# An antibody Fv against a bacterial PRC-barrel protein

The target was a bacterial PRC-barrel domain-containing protein, possibly a single domain of it. Its site spanned several strands, their adjoining loops and a short helix, mixing hydrophobic and charged side chains.

Target sequence: MRFCDLARKEVINVNDCKCLGNVRDLDFDECDGCIKALIVPGPAKWMGCMGREFEVFIPWCRIVKIGPDIILVDIDEKEAKHKVK

Starting Fv: VH: QVQLVQSGAEVKKPGASVKVSCKASGYTFTDYPIHWVRQAPGQGLEWMGYISKDGGHQSYHQNFKDRVTMTRDTSISTAYMELSRLRSDDTAVYYCARDATEDGEDLGLGIWGQGTTVTVSS VL: DIVMSQSPSSLSASVGDRVTITCKSSQSDDLSKYASKYVAWYQQKPGKSPKLLIYWVSSRLSGVPDRFSGSGSGTDFTLTISSLQPEDFATYYCQQDLGRLTFGQGTKLEIK

Backbone model:
């Protein structure tokens, strides 16, 4: 699977059935190349002009299913939000 | 030869607990979650929950959330489901199932254990 | 939570008949477009574990005979057996998979 195929899928949190958006970045281990997490950007600040306040960090083990059009994840959104510098 | 082999039948009294084991063979145990599904006599299938592939996360159906514990021991490729405070209406066949087909595709519950009959009677 | 309402609860038919089993999902508008793609059908014979037949609404698992077909969209889904064989008399379950699984109540298909 190519990253662009993954990024076209919508991320759905099974806990509240809300769409978190699309994957835009990955966190991976440089030593072995394993994917550690999928990264979904949070809402843009000030109409997108000033970047984003946070991103949603989804550990690989919290992926429930990768379907044709969606990625089902099981996360606590409060814990998954990471502040963007 | 992907298989899930479950522990034998159990007879319990109300108020007791039961722990059902599910031993996996023929695949890399940590590559897939394990689901638990029960079926009361003459009734349909009832999903109880799953445990994540690394055992770090569980998701339980609301009906079992406060009585069920799902664990896995990767050193012996075995998953466990424990149900506490048993009632007579917990009498059922309990299945474990792998969330993948025999060839490993994530399409559904393709591999099931043989079932474990748990009877709760006073 | 999603509820899958399956009908009929039982059905009597003869070898060679065409039968249709239906399943309706209780789902919110926000989930409708995703939920409509993640429906499976299972067959269960007495004393045996369930067997996956159809995934993603209409895709047959390898080794499942051509007489089994699935269809549906939105909240309504069907399993059709175009010409019943003796080995098809069993109980059939629909299932919706949104990470948390929901089974229909089952349809017992009996020989007439």
């Amino acid at each position: 699977m190519r990253f662009c195929d993954l990024a076209r899928k919508e991320v759905i949190n099974v806990n509240d059935c809300k769409c978190l958006g699309n994957v835009r970045d990955l966190d991976f281990d440089e030593c072995d190349g394993c994917i550690k997490a999928l990264i979904v950007p949070g809402p843009a600040k000030w109409m997108g002009c000033m970047g984003r306040e946070f991103e949603v960090f989804i550990p690989w083990c919290r992926i429930v299913k990768i379907g044709p059009d969606i990625i089902l994840v099981d996360i606590d959104e409060k814990e998954a939000k990471h502040k963007v510098k | 030869q992907v298989q899930l082999v479950q522990s034998g039948a159990e007879v319990k009294k109300p108020g007791a607990s039961v722990k059902v084991s599910c031993k996996a063979s023929g695949y890399t145990f940590t590559d897939y979650p394990i689901h638990w599904v029960r079926q009361a006599p003459g009734q349909g299938l009832e999903w109880m929950g799953y445990i994540s592939k690394d055992g770090g996360h569980q998701s339980y159906h609301q009906n079992f959330k406060d009585r069920v514990t799902m664990t896995r021991d990767t050193s012996i490729s075995t998953a466990y489901m424990e149900l506490s405070r048993l009632r007579s209406d917990d009498t059922a066949v309990y299945y474990c199932a792998r969330d993948a087909t025999e060839d490993g595709e994530d399409l559904g519950l393709g591999i099931w254990g043989q079932g474990t009959t748990v009877t709760v009677s006073s | 939570d999603i509820v899958m309402s399956q009908s009929p609860s039982s059905l009597s038919a003869s070898v060679g008949d065409r039968v249709t089993i239906t399943c309706k999902s209780s789902q919110s508008d926000d989930l409708s477009k995703y939920a409509s793609k993640y429906v499976a059908w299972y067959q269960q014979k007495p004393g045996k574990s369930p067997k996956l037949l159809i995934y993603w609404v209409s895709s047959r698992l390898s080794g499942v005979p051509d007489r089994f077909s699935g269809s549906g969209s939105g909240t309504d889904f069907t399993l059709t057996i175009s010409s019943l064989q003796p080995e098809d008399f069993a109980t059939y379950y629909c299932q919706q998979d949104l990470g948390r699984l929901t089974f229909g109540q089952g349809t017992k298909l009996e020989i007439k």

All structures and binding changes here came from a model's predictions, and none was measured. Binder residues are marked HC (heavy chain) or LC (light chain), unmarked residues are the target's, and numbering is sequential along each chain.

## The light-chain face

LC Y38V/D97E seemed to leave predicted affinity intact. LC Tyr38 had lain against Gly67, Pro68 and Ile70 and hydrogen-bonded to the Asp69 backbone, whereas valine only grazed Ile70 and Leu72. LC Glu97 kept the aspartate's salt bridge to Lys65 and also reached Leu72. That, with new packing elsewhere, may have offset the lost ring.

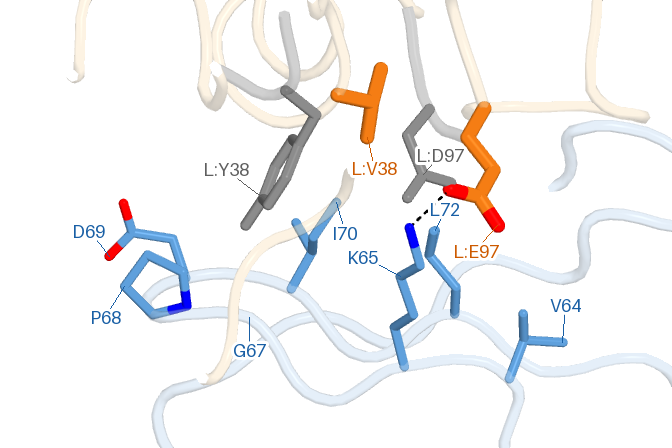
LC Y38V/D97E near Lys65, Pro68 and Ile70, with old side chains gray, new ones orange and target residues blue. Each close-up shows one of several predicted models, with close polar atoms joined by dashes; the discussion ignores those that don't recur across predictions.

With LC L31Y/L61A, the complex was predicted to form about as readily as with the starting design. Tyrosine took over LC Leu31's contact with Cys17, suggesting room for either side chain, while LC position 61 had no stable contact in either form. HC Thr101 and HC Asp103 gained backbone hydrogen bonds to Ile66, but some packing against Ile12, Lys65 and Asp69 was lost.

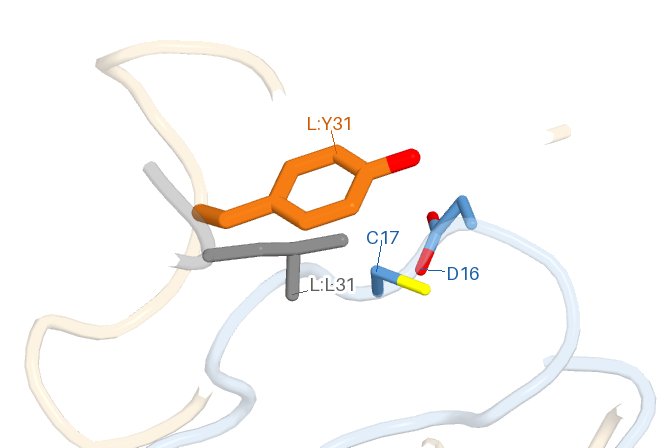
LC L31Y beside Asp16 and Cys17.

For LC A35I/S59T/R100K, the computed call was no real difference. LC positions 35 and 59 did not engage the target steadily before or after. LC Lys100 retained the arginine's charge and its glancing contact with Val14, and also brushed Asn15.

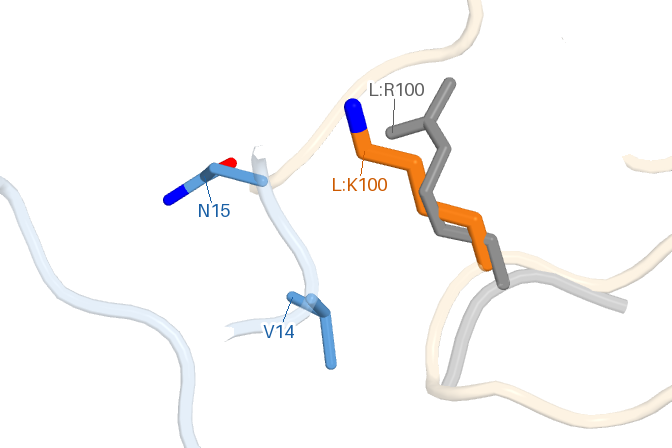
LC R100K beside Val14 and Asn15.

## Around Asp74, Lys65 and Ile70

In the HC H57E/D106W variant, the modelled interaction was weakened. HC His57 had packed against and hydrogen-bonded to Arg62 and Asp74, and HC Asp106 had formed a salt bridge with Lys65. Glutamate may have been repelled by Asp74, and tryptophan replaced a charge with bulk, but the Fv could not be placed reliably enough to check either idea.

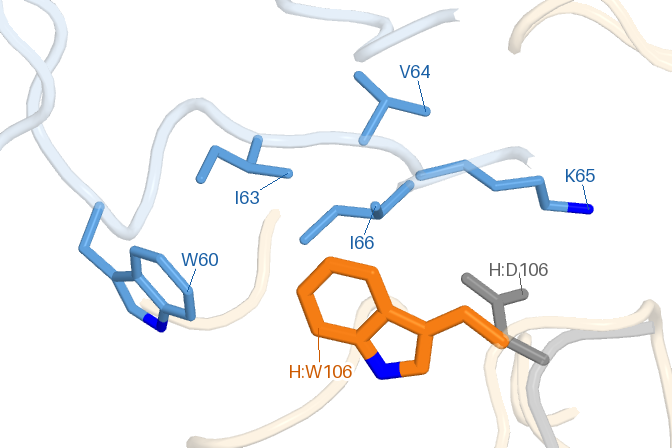
HC D106W near Val64, Lys65 and Ile66.

Once HC Y50V/D54G and LC Y34W were in the sequence, expected affinity was lower. HC Tyr50 had touched Val64 and hydrogen-bonded to Asp74, while HC Asp54 had rested on Cys61. LC Tyr34 had covered Ile12 and Ile70 and hydrogen-bonded to Glu10. Losing both tyrosines' polar contacts was a plausible cost, though the new geometry was uncertain.

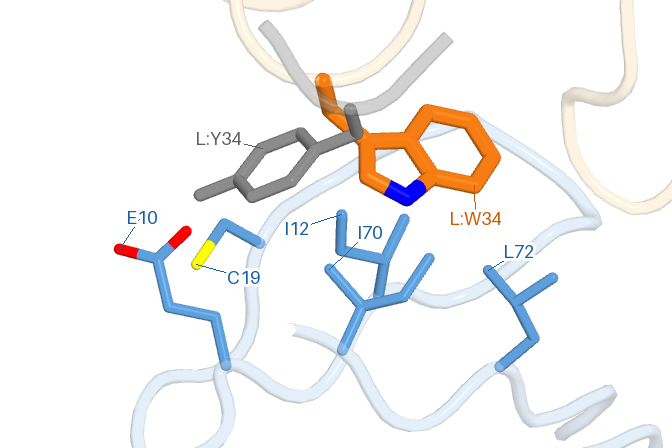
LC Y34W among Glu10, Ile12 and Ile70.

LC Y34H/D97I/L98W appeared to hurt predicted binding. It shrank the ring over Ile12 and Ile70, removed an acidic partner of Lys65, and put a large indole where leucine had skimmed Val14 and Leu72. No dependable structure emerged, and any of the three could have been responsible.

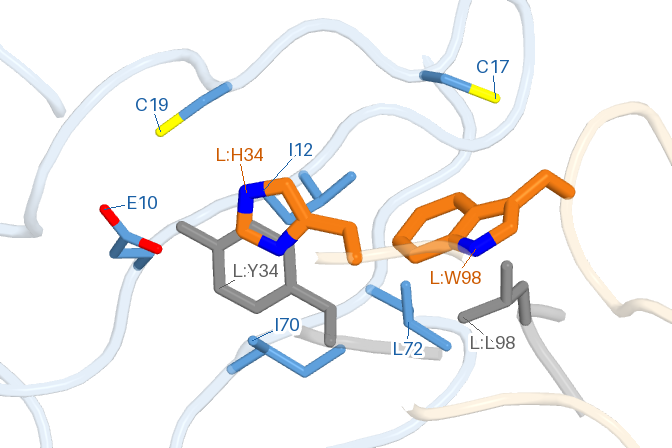
LC Y34H/L98W near Glu10, Ile12, Ile70 and Leu72.

LC K37Y/W56Y/D97Y seemed to diminish computed affinity. LC Lys37 had paired with Asp69, LC Trp56 had lain against Pro68, and LC Asp97 had paired with Lys65. Neutral tyrosines could reproduce neither salt bridge, which may explain the decline, although their own contacts remained unresolved.

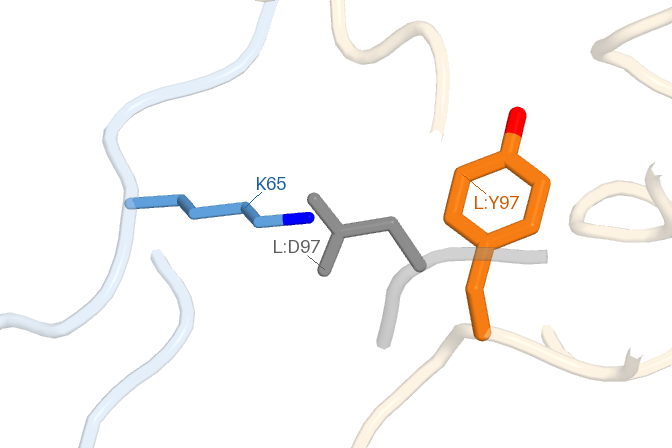
LC D97Y beside Lys65.

After HC S59G with LC K37R, the modelled complex formed about as readily. Glycine, like serine, hardly reached Asp74. LC Arg37 lost the lysine's salt bridge to Asp69 but lay along both Pro68 and Asp69, so that ion pair looked dispensable when packing remained.

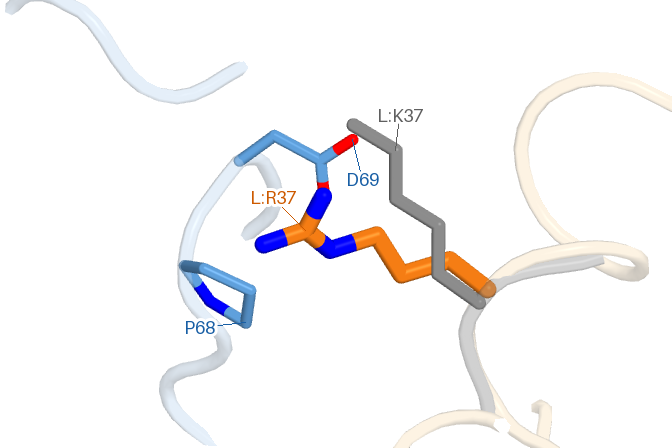
LC K37R beside Pro68 and Asp69.

For HC H57A with LC Y38L/D97K, the predicted verdict was far worse. Alanine removed the ring that bonded to Arg62 and Asp74, and leucine replaced the tyrosine lying across Gly67 and Pro68. LC Lys97 put a positive charge where an acid had faced Lys65. Repulsion was a reasonable suspect, but there was no trustworthy arrangement to inspect.

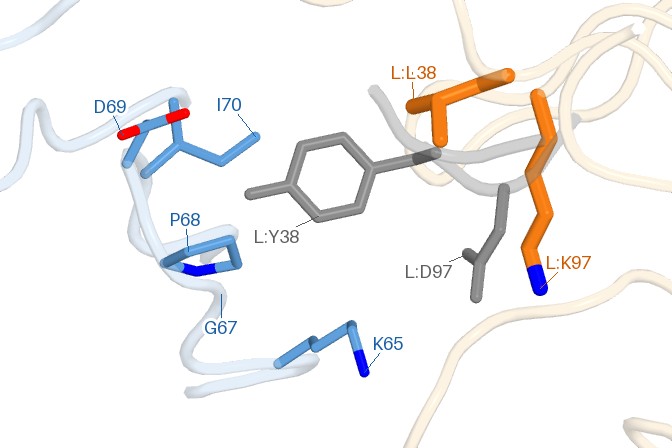
LC Y38L/D97K near Lys65, Pro68 and Asp69.

In the variant combining HC D106I and LC G99V, the computed interaction was preserved. HC Ile106 gave up the salt bridge but still leaned on Lys65, whose long aliphatic stem can suit a nonpolar neighbour. LC Val99 turned glycine's marginal contact with Val14 into proper packing, perhaps compensating. No change had been kept, so the starting design remained the running best.

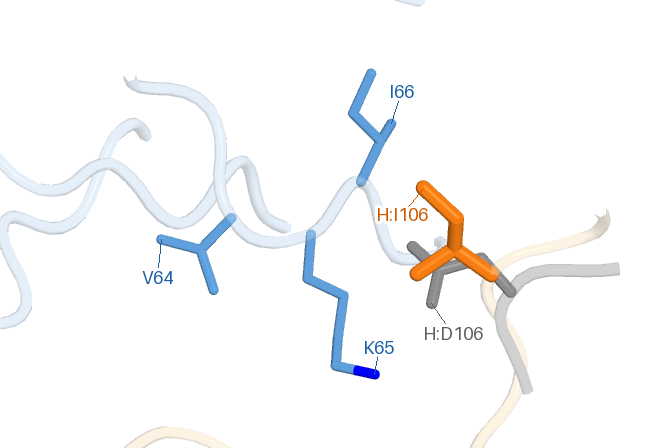
HC D106I beside Val64, Lys65 and Ile66.

## The heavy-chain loops and their neighbours

Once HC Y50M/G104R and LC A35L were in place, predicted affinity was much higher, and this variant became the running best. HC Met50 packed against Val64 and Asp74 without the tyrosine's hydrogen bond. HC Arg104 reached Met1, where glycine had made no lasting contact, while LC Leu35, like the alanine, made none.

Elsewhere, HC Glu105 gained a salt bridge to Lys9, HC Pro33 met Val64 and HC Lys53 met Cys61, although HC His57 lost its hydrogen bond to Arg62. The broader heavy-chain footprint may explain the gain, but no single change could be credited.

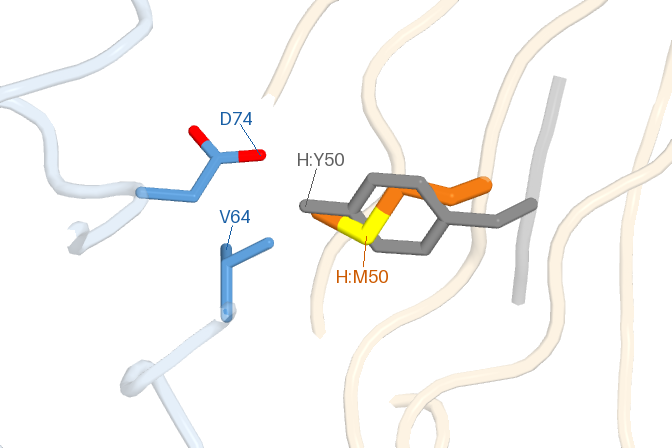
HC Y50M beside Val64 and Asp74.

On that background, HC E105D/D106T with LC Y38F appeared to hurt modelled binding badly. HC Glu105 had reached Met1 and Lys9, HC Asp106 had hydrogen-bonded to the Ile66 backbone, and LC Tyr38 to the backbones of Asp69 and Ile70. The variant had no reliable placement. Shortening one acid, replacing another and deleting a hydroxyl may have broken several distance-sensitive contacts at once.

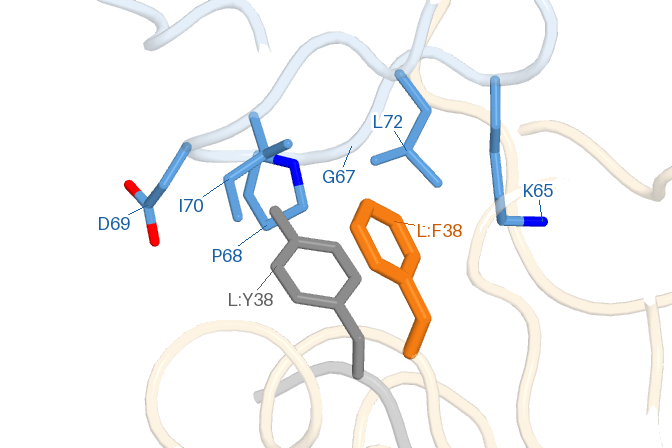
LC Y38F near Gly67, Pro68, Asp69 and Ile70.

HC M50Y/K53M seemed to enhance predicted affinity, and was carried forward as the running best. The restored HC Tyr50 kept methionine's packing against Val64 and Asp74 and recovered the hydrogen bond to Asp74. HC Met53 touched Cys61 and Ile63 as lysine had, and an uncharged chain plausibly suited these nonpolar partners better. HC His57 also regained its bond to Arg62. The two changes were not tested apart.

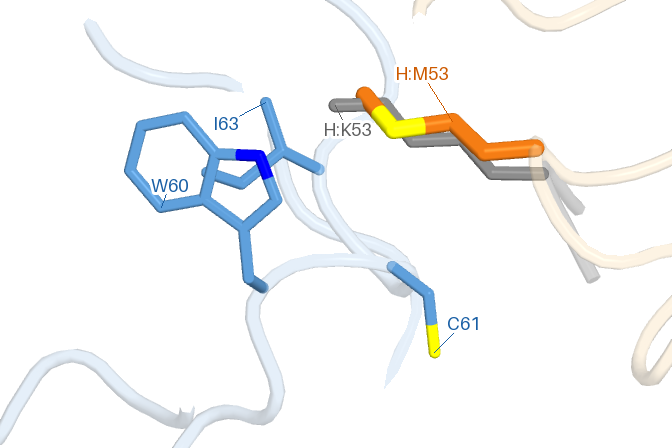
HC K53M beside Trp60, Cys61 and Ile63.

## The patches at Val64 and Ile12

With HC P33S/S59I and LC G99D, the complex was predicted to form far less readily. HC Ser33 lost proline's contact with Val64, and LC Asp99 left a charge just touching the nonpolar Val14. HC Ile59 pressed against Val64 and Asp74, where serine had only brushed the latter. It may have displaced HC Tyr50, which lost both its packing and its hydrogen bond with Asp74.

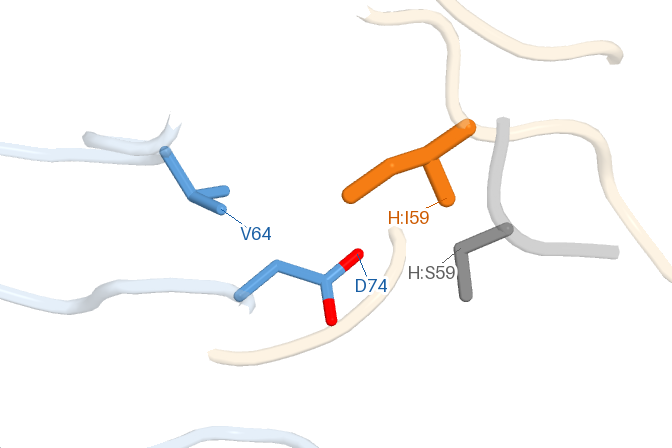
HC S59I beside Val64 and Asp74.

For HC P33Y/Y50L, the computed call was far worse. HC Tyr33 reached Lys65 as well as Val64, while HC Leu50 kept Val64 but lost Asp74. The Fv shifted, perhaps to accommodate the new ring, taking HC Met53 off Cys61 and Ile63 and HC Asp54 off Cys61. Fresh contacts elsewhere, including with Ile12 and Asn15, apparently did not compensate.

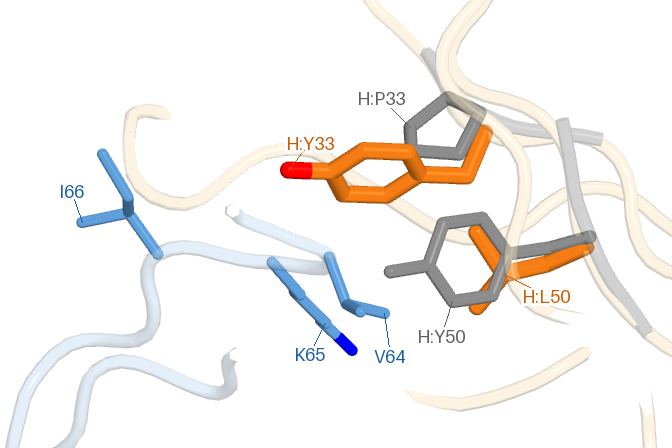
HC P33Y/Y50L near Val64, Lys65 and Ile66, with the old binder laid onto the new pose.

In the variant carrying HC G108I and LC Y34E/R100H, the predicted interaction was greatly weakened. HC Gly108 had sat at the edge of Lys65, LC Tyr34 had covered Ile12 and Ile70, and LC Arg100 had rested on Val14. Glutamate seemed a poor match for two isoleucines near Glu10, and HC Ile108 may have crowded its loop, but the structure was too uncertain to tell.

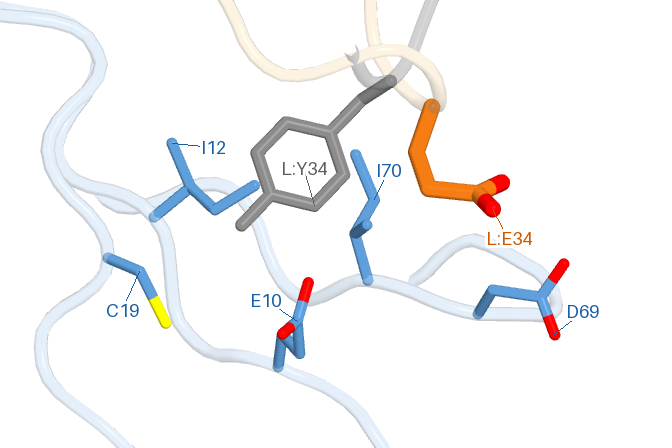
LC Y34E among Glu10, Ile12 and Ile70.

## The interface as a whole

The best design carried HC K53M/G104R and LC A35L, with HC Tyr50 restored. It was predicted to bind far better than the start, with moderate confidence in the modelled interface.

Final Fv: VH: QVQLVQSGAEVKKPGASVKVSCKASGYTFTDYPIHWVRQAPGQGLEWMGYISMDGGHQSYHQNFKDRVTMTRDTSISTAYMELSRLRSDDTAVYYCARDATEDREDLGLGIWGQGTTVTVSS VL: DIVMSQSPSSLSASVGDRVTITCKSSQSDDLSKYLSKYVAWYQQKPGKSPKLLIYWVSSRLSGVPDRFSGSGSGTDFTLTISSLQPEDFATYYCQQDLGRLTFGQGTKLEIK

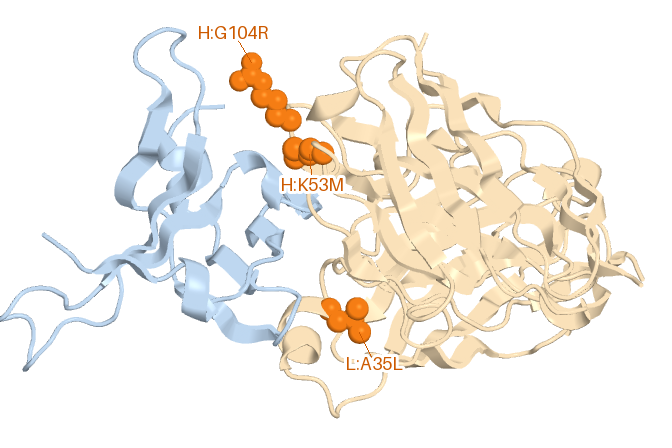
The final complex, with the target pale blue, the binder pale orange and side chains that differ from the start as orange spheres.

On the heavy chain, the predictions favored a compact HC Pro33 against Val64, with hydrogen-bonding rings at HC Tyr50 for Asp74 and at HC His57 for Arg62 and Asp74. They also favored nonpolar HC Met53 over Cys61 and Ile63, and long side chains at HC Arg104 and HC Glu105 to reach Met1 and Lys9. In the preferred design, Lys65 paired with two acids, HC Asp99 and LC Asp97, while HC Asp106 held the Ile66 backbone. The light chain supplied aromatic cover, with LC Tyr34 over Ile12 and Ile70, and LC Tyr38 and LC Trp56 around Pro68.

The predictions disfavored combinations that removed the acid at LC position 97 or replaced HC Pro33, HC His57 or LC Tyr34. Losing a contact was sometimes tolerated where new packing appeared, whereas variants that stripped polar contacts from several positions fared worse. Because every variant combined changes, these preferences for individual positions remain inferences.